The binder, a nanobody, covered a surface of a bacterial ERCC4 domain-containing protein made up of β-strands, their neighbouring loops and one side of a helix. All structures and outcomes were computed, and none was tested by experiment.

Target sequence: MGNYTKAPDFYVIKDTREQEGYYFSAYGSCLGMVEQKLDTGDYAIQGLEDKCCIERKGCIEELAINLGKTKHAFLNEIERMKSFPHKFIILEFELSDLVNFPENSRIPEKNKAKLKITGKYMLKCLMEFQLYDDVHVLFCGNKRNGFLTVSSILKRINEMYTVGRKK

Starting nanobody: QVQLQESGGGLVQPGGSLRLSCAASGSTSNIAIIGWYRQAPGKQREQVATINRNGNTYYADSVKGRFTISRDNAKNTVYLQMNSLKPEDTAVYYCNAKVLINEYYYLDSWGQGTQVTVSS

The two are predicted to dock like this:
């Protein structure tokens, strides 16, 4: 007979610019997914848009572009993320894929020798985001584990800002 | 795989109406969300209206009250009724579907687009 107050059910917001990604059907406390433009990030909770920011990176090549060719724009995004109390970068690849980049990438072999960016450099950048910007970097390994991780984050954030931490 | 074909675009005067159609074919049972985006020259593509499997709809603020999305499941067709059209509605309108590849992940499928021009 515990004295717990159940957290309210919630909608997940998916940013309208995301071309592929997680689909949140109605299940448990999640009422489903709605599309809305988000200024920052890919997923949020309706009514708690200012509490949590989640950025998804589907492949290592995307991250390499963000930390190389388009770094100025990506650092501006990191700066915007700092305004959120809880901020996450969800990586749908393994740490070993990053460290061994470009070995396990989709980049053609003839183009690998021309790369200016390394796995060690990318790891350095990601760790600096954790240390200086309080951004949680999570190597989820694949799309399924990325989905499960984001689902858990969103459920925990909803609980945190409604009923508080459950014992 | 899902294929989307738009129709119904054209030239119309301010205050006029148009009805866009999007016929879906292929693995249409995997469509979780379907609807309309638009892109004006020099601008980013923006969501206009969507409808999900449960019939829940979303509308951008700029079109709310003027545009209505609807669906005919028998024809696998989604419609956008556009009323009280304004010059700022001028754009290429694209049909888009969020097509599930499994229970937790989708890929976008896009139509070719249909031009809507609102001018005197």
């Amino acid at each position: 007979m515990g004295n717990y107050t159940k957290a309210p059910d919630f909608y997940v917001i998916k940013d309208t610019r995301e071309q592929e990604g997680y689909y949140f059907s109605a299940y448990g406390s999640c009422l489903g997914m709605v599309e809305q433009k988000l200024d920052t990030g890919d997923y949020a909770i309706q009514g708690l848009e200012d509490k949590c920011c989640i950025e998804r990176k589907g492949c290592i090549e995307e991250l390499a572009i963000n930390l190389g060719k388009t770094k100025h724009a990506f650092l501006n995004e990191i700066e915007r993320m700092k305004s959120f109390p809880h901020k996450f970068i969800i990586l749908e690849f393994e740490l070993s894929d990053l460290v061994n980049f470009p070995e396990n990438s989709r980049i053609p072999e003839k183009n690998k020798a021309k790369l200016k960016i390394t796995g060690k450099y990318m790891l350095k950048c990601l760790m600096e985001f954790q240390l200086y910007d309080d951004v949680h970097v999570l190597f989820c390994g694949n799309k399924r584990n990325g989905f499960l991780t984001v689902s858990s984050i969103l459920k925990r954030i909803n609980e945190m800002y409604t009923v508080g931490r459950k014992k | 795989q899902v294929q989307l074909q738009e129709s119904g675009g054209g030239l119309v005067q301010p205050g006029g109406s148009l009805r866009l159609s999007c016929a879906a074919s292929g693995s249409t049972s995997n469509i979780a969300i379907i609807g309309w985006y638009r892109q004006a020259p020099g601008k980013q593509r923006e969501q206009v209206a969507t409808i999900n499997r449960n019939g829940n709809t979303y509308y951008a603020d700029s079109v709310k009250g003027r545009f209505t999305i609807s669906r005919d499941n028998a024809k696998n067709t989604v419609y956008l009724q556009m009323n009280s059209l304004k010059p700022e509605d001028t754009a290429v309108y694209y049909c888009n579907a969020k097509v599930l590849i499994n229970e937790y992940y989708y890929l976008d499928s896009w139509g070719q687009g249909t031009q809507v021009t609102v001018s005197s």

Numbering is sequential along each chain, and residues belong to the binder unless marked as the target's. Initially, CDR3 residues Y104 to D108 lay along the target's Q19–Y23 loop, while Y37, Q47, T50 and K98 converged on target E35. Each trial was compared with the parent sequence, the best design up to that point.

The first trial placed L107→Y in CDR3, and the bottom line was essentially unchanged predicted binding. Leucine had rested against target E20, whereas tyrosine only grazed target Q19 and E20, so the larger ring apparently found little to use. Leucine was retained.

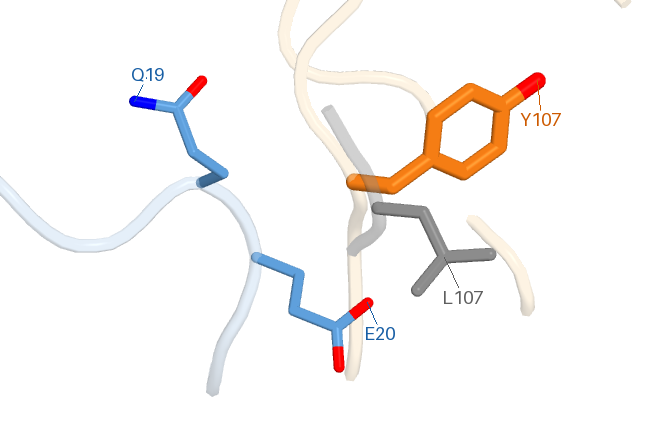
L107→Y beside target Q19 and E20, with the old side chain gray, the new one orange and target residues blue. The close-ups each come from a single predicted structure, whose polar contacts are dashed; some don't hold up in repeat predictions, and the text doesn't count them.

In the presence of Y105→R, also in CDR3, predicted binding appeared greatly diminished. Tyrosine had hydrogen-bonded to target E20 and R56 and lain against target E20–Y22 and K143. The variant could not be placed reliably, perhaps because arginine brought positive charge close to the target's R56 and K143.

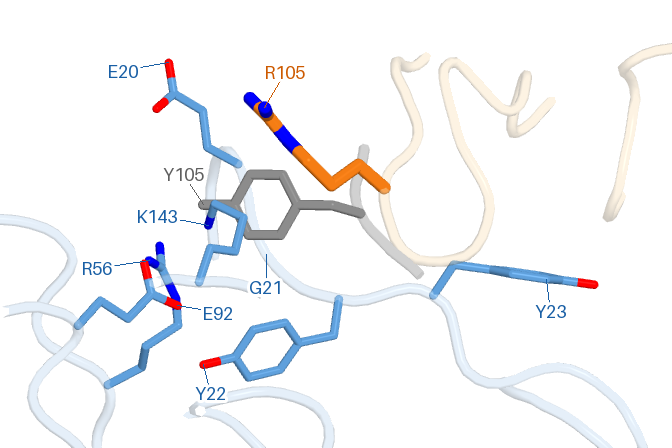
Y105→R with target E20–Y23, R56 and K143.

Once A32→G was made in CDR1, the binder was predicted to grip more tightly than the parent sequence. Alanine's packing on target Y23 gave way to a backbone hydrogen bond with that residue. I33 also reached target M33, while N54 and N56 bonded to the target's L31 backbone and Y11, respectively, suggesting a better seating of both CDR1 and CDR2. The substitution was carried forward.

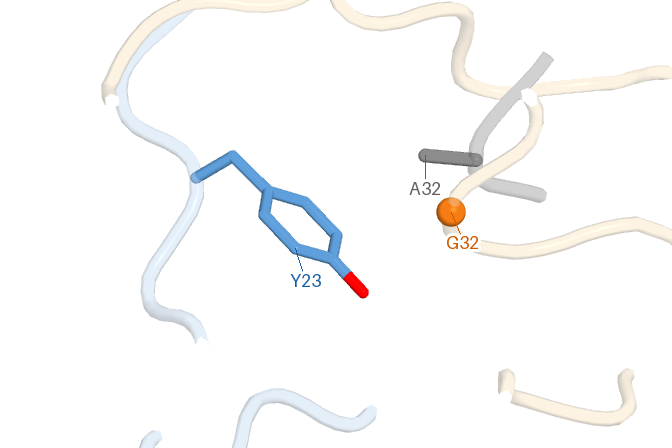
A32→G beside target Y23.

Following I33→K, Y105→N and D108→T together, predicted binding was sharply reduced. I33 had leaned on target M33 and V34, Y105 on the region around target E20, and D108 had paired backbones with target Q19. No dependable pose emerged. Lysine may have suited the nonpolar patch poorly, but its effect was not isolated.

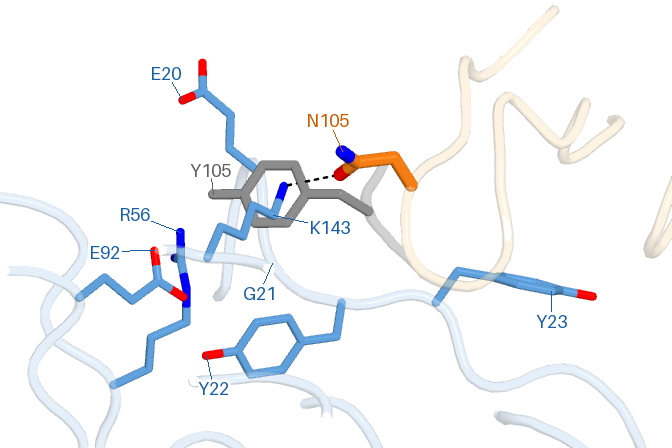
Y105→N with target E20–Y23, R56 and K143.

For R53→L, Y104→H and D108→G, the net result was much poorer predicted binding. R53 in CDR2 had been peripheral, but Y104 had paired backbones with target Y23 and lain across target K143, R144 and F147 on the helix. The model could not settle on a complex. A smaller, more polar ring at 104 was one possible cause among the three substitutions.

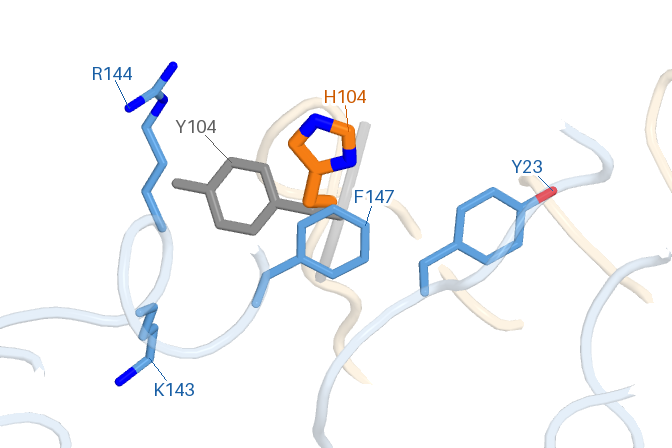
Y104→H with target Y23, K143, R144 and F147.

With E103→M in CDR3, modelled binding appeared diminished. Glutamate had only brushed target Y23 and S25, and methionine brushed Y23. These contacts did not explain the loss, although the negative charge may have complemented the basic helix nearby.

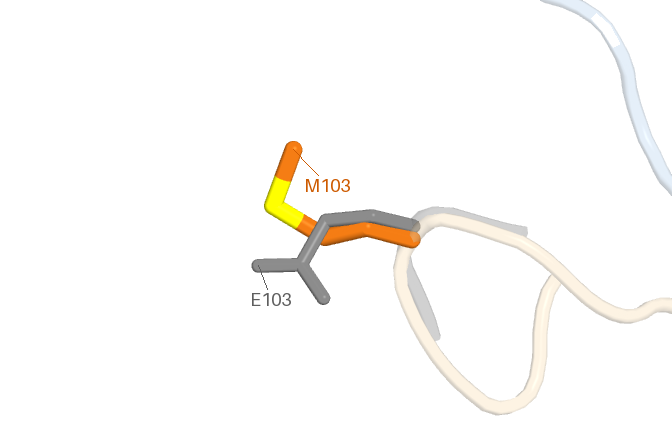
E103→M, with no target residue close enough to be drawn.

Once D108→L was introduced, the expected grip was looser than that of the parent sequence. Leucine still touched target Q19, but the backbone hydrogen bond disappeared, as did packing between Y106 and target Q19. The nonpolar side chain may have unsettled this end of CDR3.

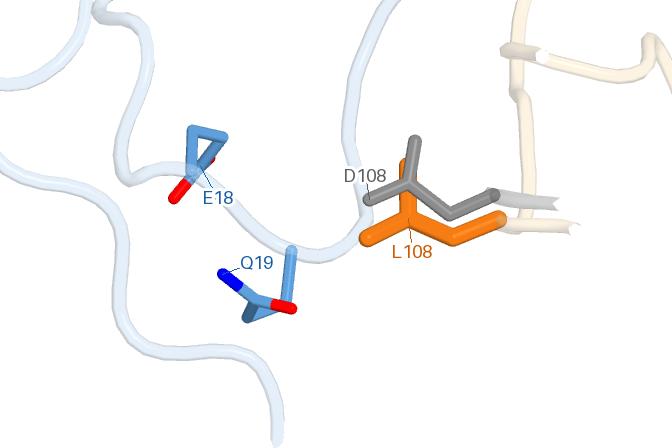
D108→L beside target E18 and Q19.

After Y58→W in CDR2, computed binding was greatly reduced. Tyrosine had contacted target Q36, whereas tryptophan lay against target Y11 and V34. The hydrogen bonds from N54 and N56 were lost, and D108 approached the like-charged target E35. The bulkier ring seemed to have disturbed the surrounding fit.

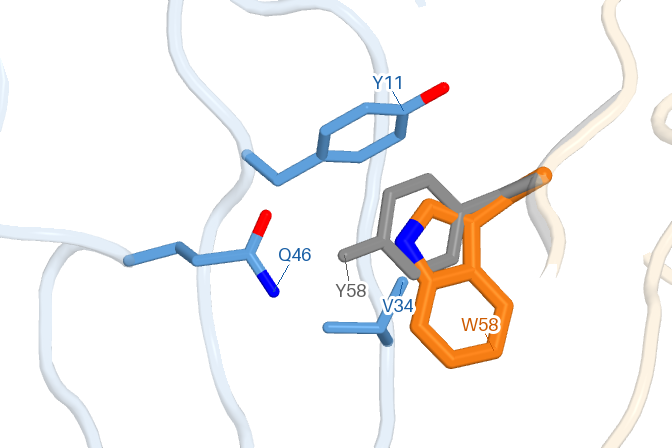
Y58→W near target Y11, V34 and Q46, with the old binder laid onto the new pose.

The combination of N52→Y, K98→F and Y106→K came down to far poorer predicted binding. N52 had made little contact, but K98 had formed a salt bridge with target E35, and Y106 had hydrogen-bonded to target K14 while nestling against target Q19–Y23 and M33. No credible pose remained. Losing the salt bridge or placing lysine beside target K14 could each have contributed.

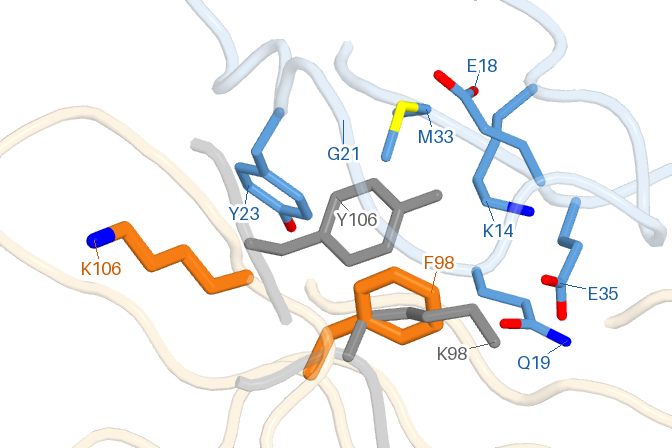
Y106→K and K98→F near target K14, Y23, M33 and E35, with the variant laid onto the earlier design's pose.

In the presence of N54→E in CDR2, predicted binding appeared greatly enhanced. Asparagine had hydrogen-bonded to the target L31 backbone, while glutamate rested against target A26 and formed no salt bridge. This modest exchange did not account for the size of the gain. E54 entered the parent sequence.

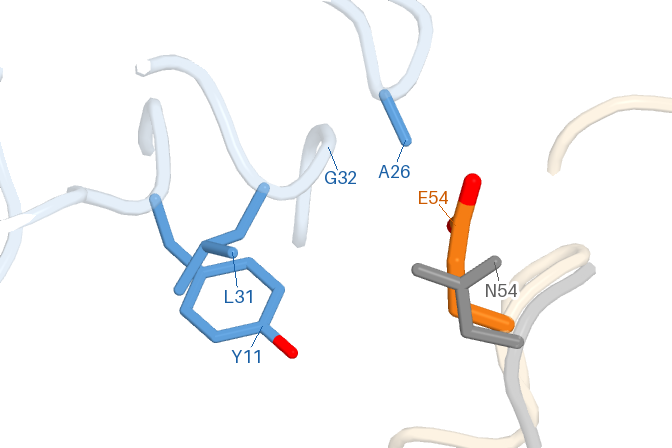
N54→E with target Y11, A26, L31 and G32.

Once N56→D, L100→W and E103→L were made, the binder was expected to hold far more loosely. N56 had hydrogen-bonded to target Y11, L100 had sat against target Y23, and E103 had been marginal. The variant's placement was uncertain. Tryptophan might have crowded target Y23, though the substitutions could not be separated.

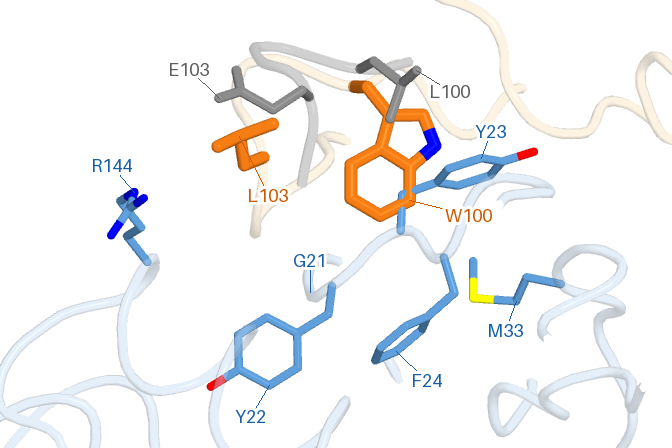
L100→W and E103→L near target G21–F24, M33 and R144, with the variant laid onto the earlier design's pose.

Following Y105→S, predicted binding was essentially unaltered. Serine gave up tyrosine's hydrogen bonds to target E20, R56 and K143 and scarcely reached the surface. The binder shifted, however, so that N52 and N56 bonded to the target L31 backbone and the T57 backbone to target Y11. These CDR2 contacts plausibly compensated for the missing ring. The parent sequence stayed as it was.

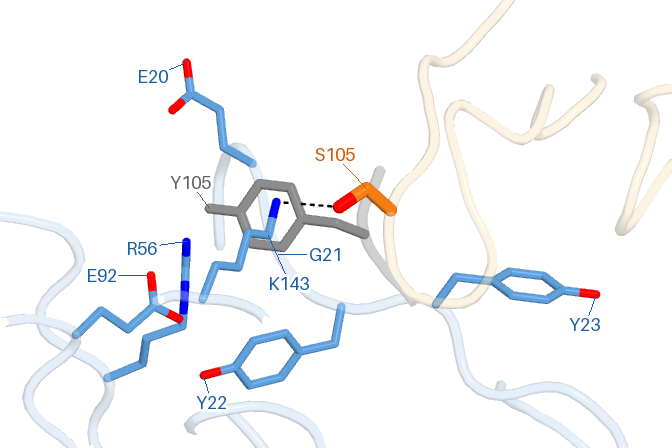
Y105→S with target E20–Y23, R56 and K143.

The upshot of R53→N was poorer predicted binding. Arginine had skimmed target Y23 and S25, and asparagine skimmed only Y23. Such faint contacts offered no clear explanation.

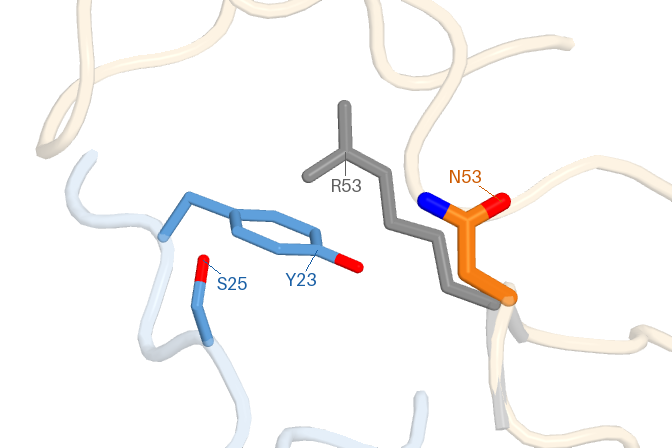
R53→N beside target Y23 and S25.

With N52→K, Y105→H and Y106→L present, modelled binding appeared severely diminished. N52 had bonded to the target M33 backbone, and both tyrosines had lain along the target loop around G21. No trustworthy complex was obtained. Since position 105 had tolerated serine, losing that tyrosine seemed an insufficient explanation, but no single cause was established.

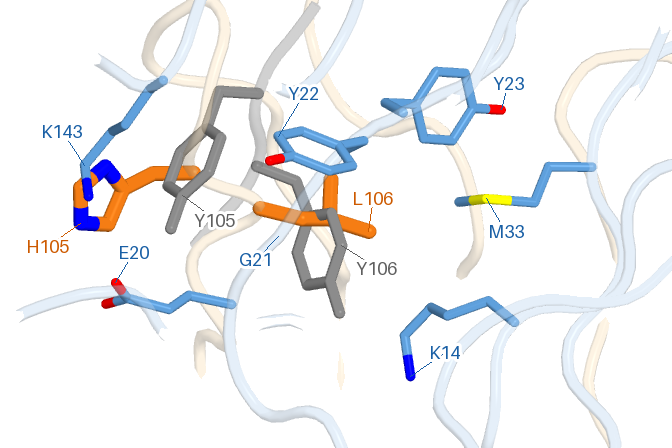
Y106→L and Y105→H near target K14, E20–Y23, M33 and K143, with the variant laid onto the earlier design's pose.

Once Y106→T was made alone, the predicted grip was looser than the parent sequence's. Threonine kept the backbone pairing with target G21 and touched target Y23, but lost the hydrogen bond to target K14 and most of the ring's packing. G32 and I33 also lost contact with target Y23, suggesting that the ring had helped to seat CDR1.

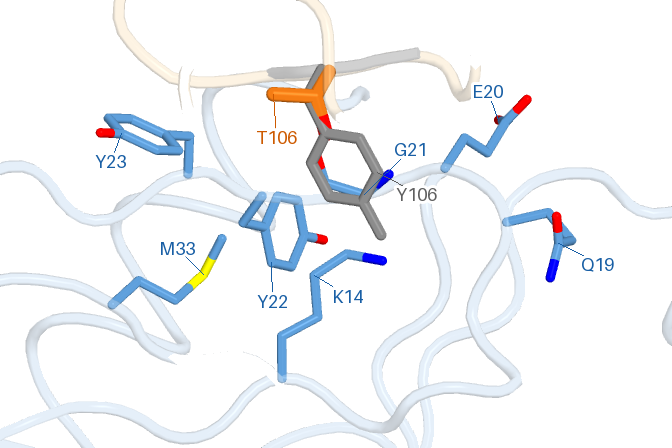
Y106→T with target K14, Q19–Y23 and M33.

Following I33→M, T57→I and Y105→S, predicted binding was enhanced. Methionine kept isoleucine's contact with target Y23 but not with target M33 or V34. I57 made a backbone hydrogen bond to target Y11, where threonine had lacked steady contact, and S105 bonded to target K143. The binder shifted, bringing N52 to the target L31 backbone, Q44 to target K37 and Q47 to target V34. Serine alone had produced a shift and the bond to target Y11 without any gain, so the improvement probably required at least one of the other substitutions. All three were kept.

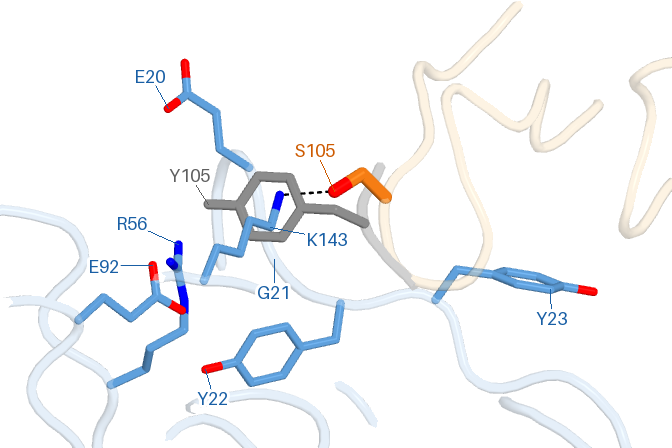
Y105→S with the surrounding target residues E20–Y23, R56 and K143.

For G32→S, L100→R and Y104→F, the bottom line was much poorer predicted binding. Serine preserved the backbone bond to target Y23, and phenylalanine reproduced tyrosine's contacts. Arginine, however, lost leucine's packing on target Y23. Y37 also ceased packing on target E35 and Y106 on target K14, although E103 gained a salt bridge with target R144. L100→R was the likeliest cause, but it was not tested alone.

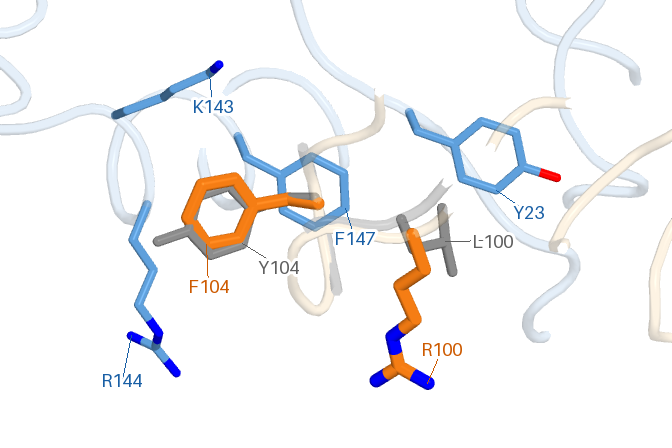
Y104→F and L100→R with target Y23, K143, R144 and F147.

The best design carried A32→G, I33→M, N54→E, T57→I and Y105→S. Its interface was modelled with confidence, and it was predicted to bind far better than the starting nanobody.

Final sequence: QVQLQESGGGLVQPGGSLRLSCAASGSTSNIGMIGWYRQAPGKQREQVATINREGNIYYADSVKGRFTISRDNAKNTVYLQMNSLKPEDTAVYYCNAKVLINEYSYLDSWGQGTQVTVSS

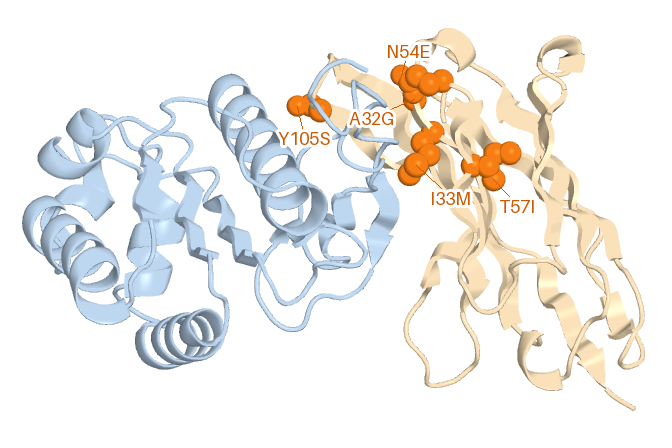
The final complex, with the target pale blue, the binder pale orange and side chains that differ from the start as orange spheres.

Overall, the predictions favored surrounding target Y23 with glycine at 32, nonpolar side chains at 33 and 100, and the backbone of 104. They favored an aromatic ring at 104 against the target helix, tyrosine at 106 beside target K14, and Y37 and K98 engaging target E35. In CDR2, the preferred arrangement had glutamate at 54, tyrosine at 58, and asparagines at 52 and 56 bonding to the target L31 backbone. Position 105 accepted tyrosine or a small polar serine. The predictions argued against arginine at 105, tryptophan at 58, threonine at 106 and leucine at 108, and against treating R53 or E103 as dispensable merely because they made so little contact.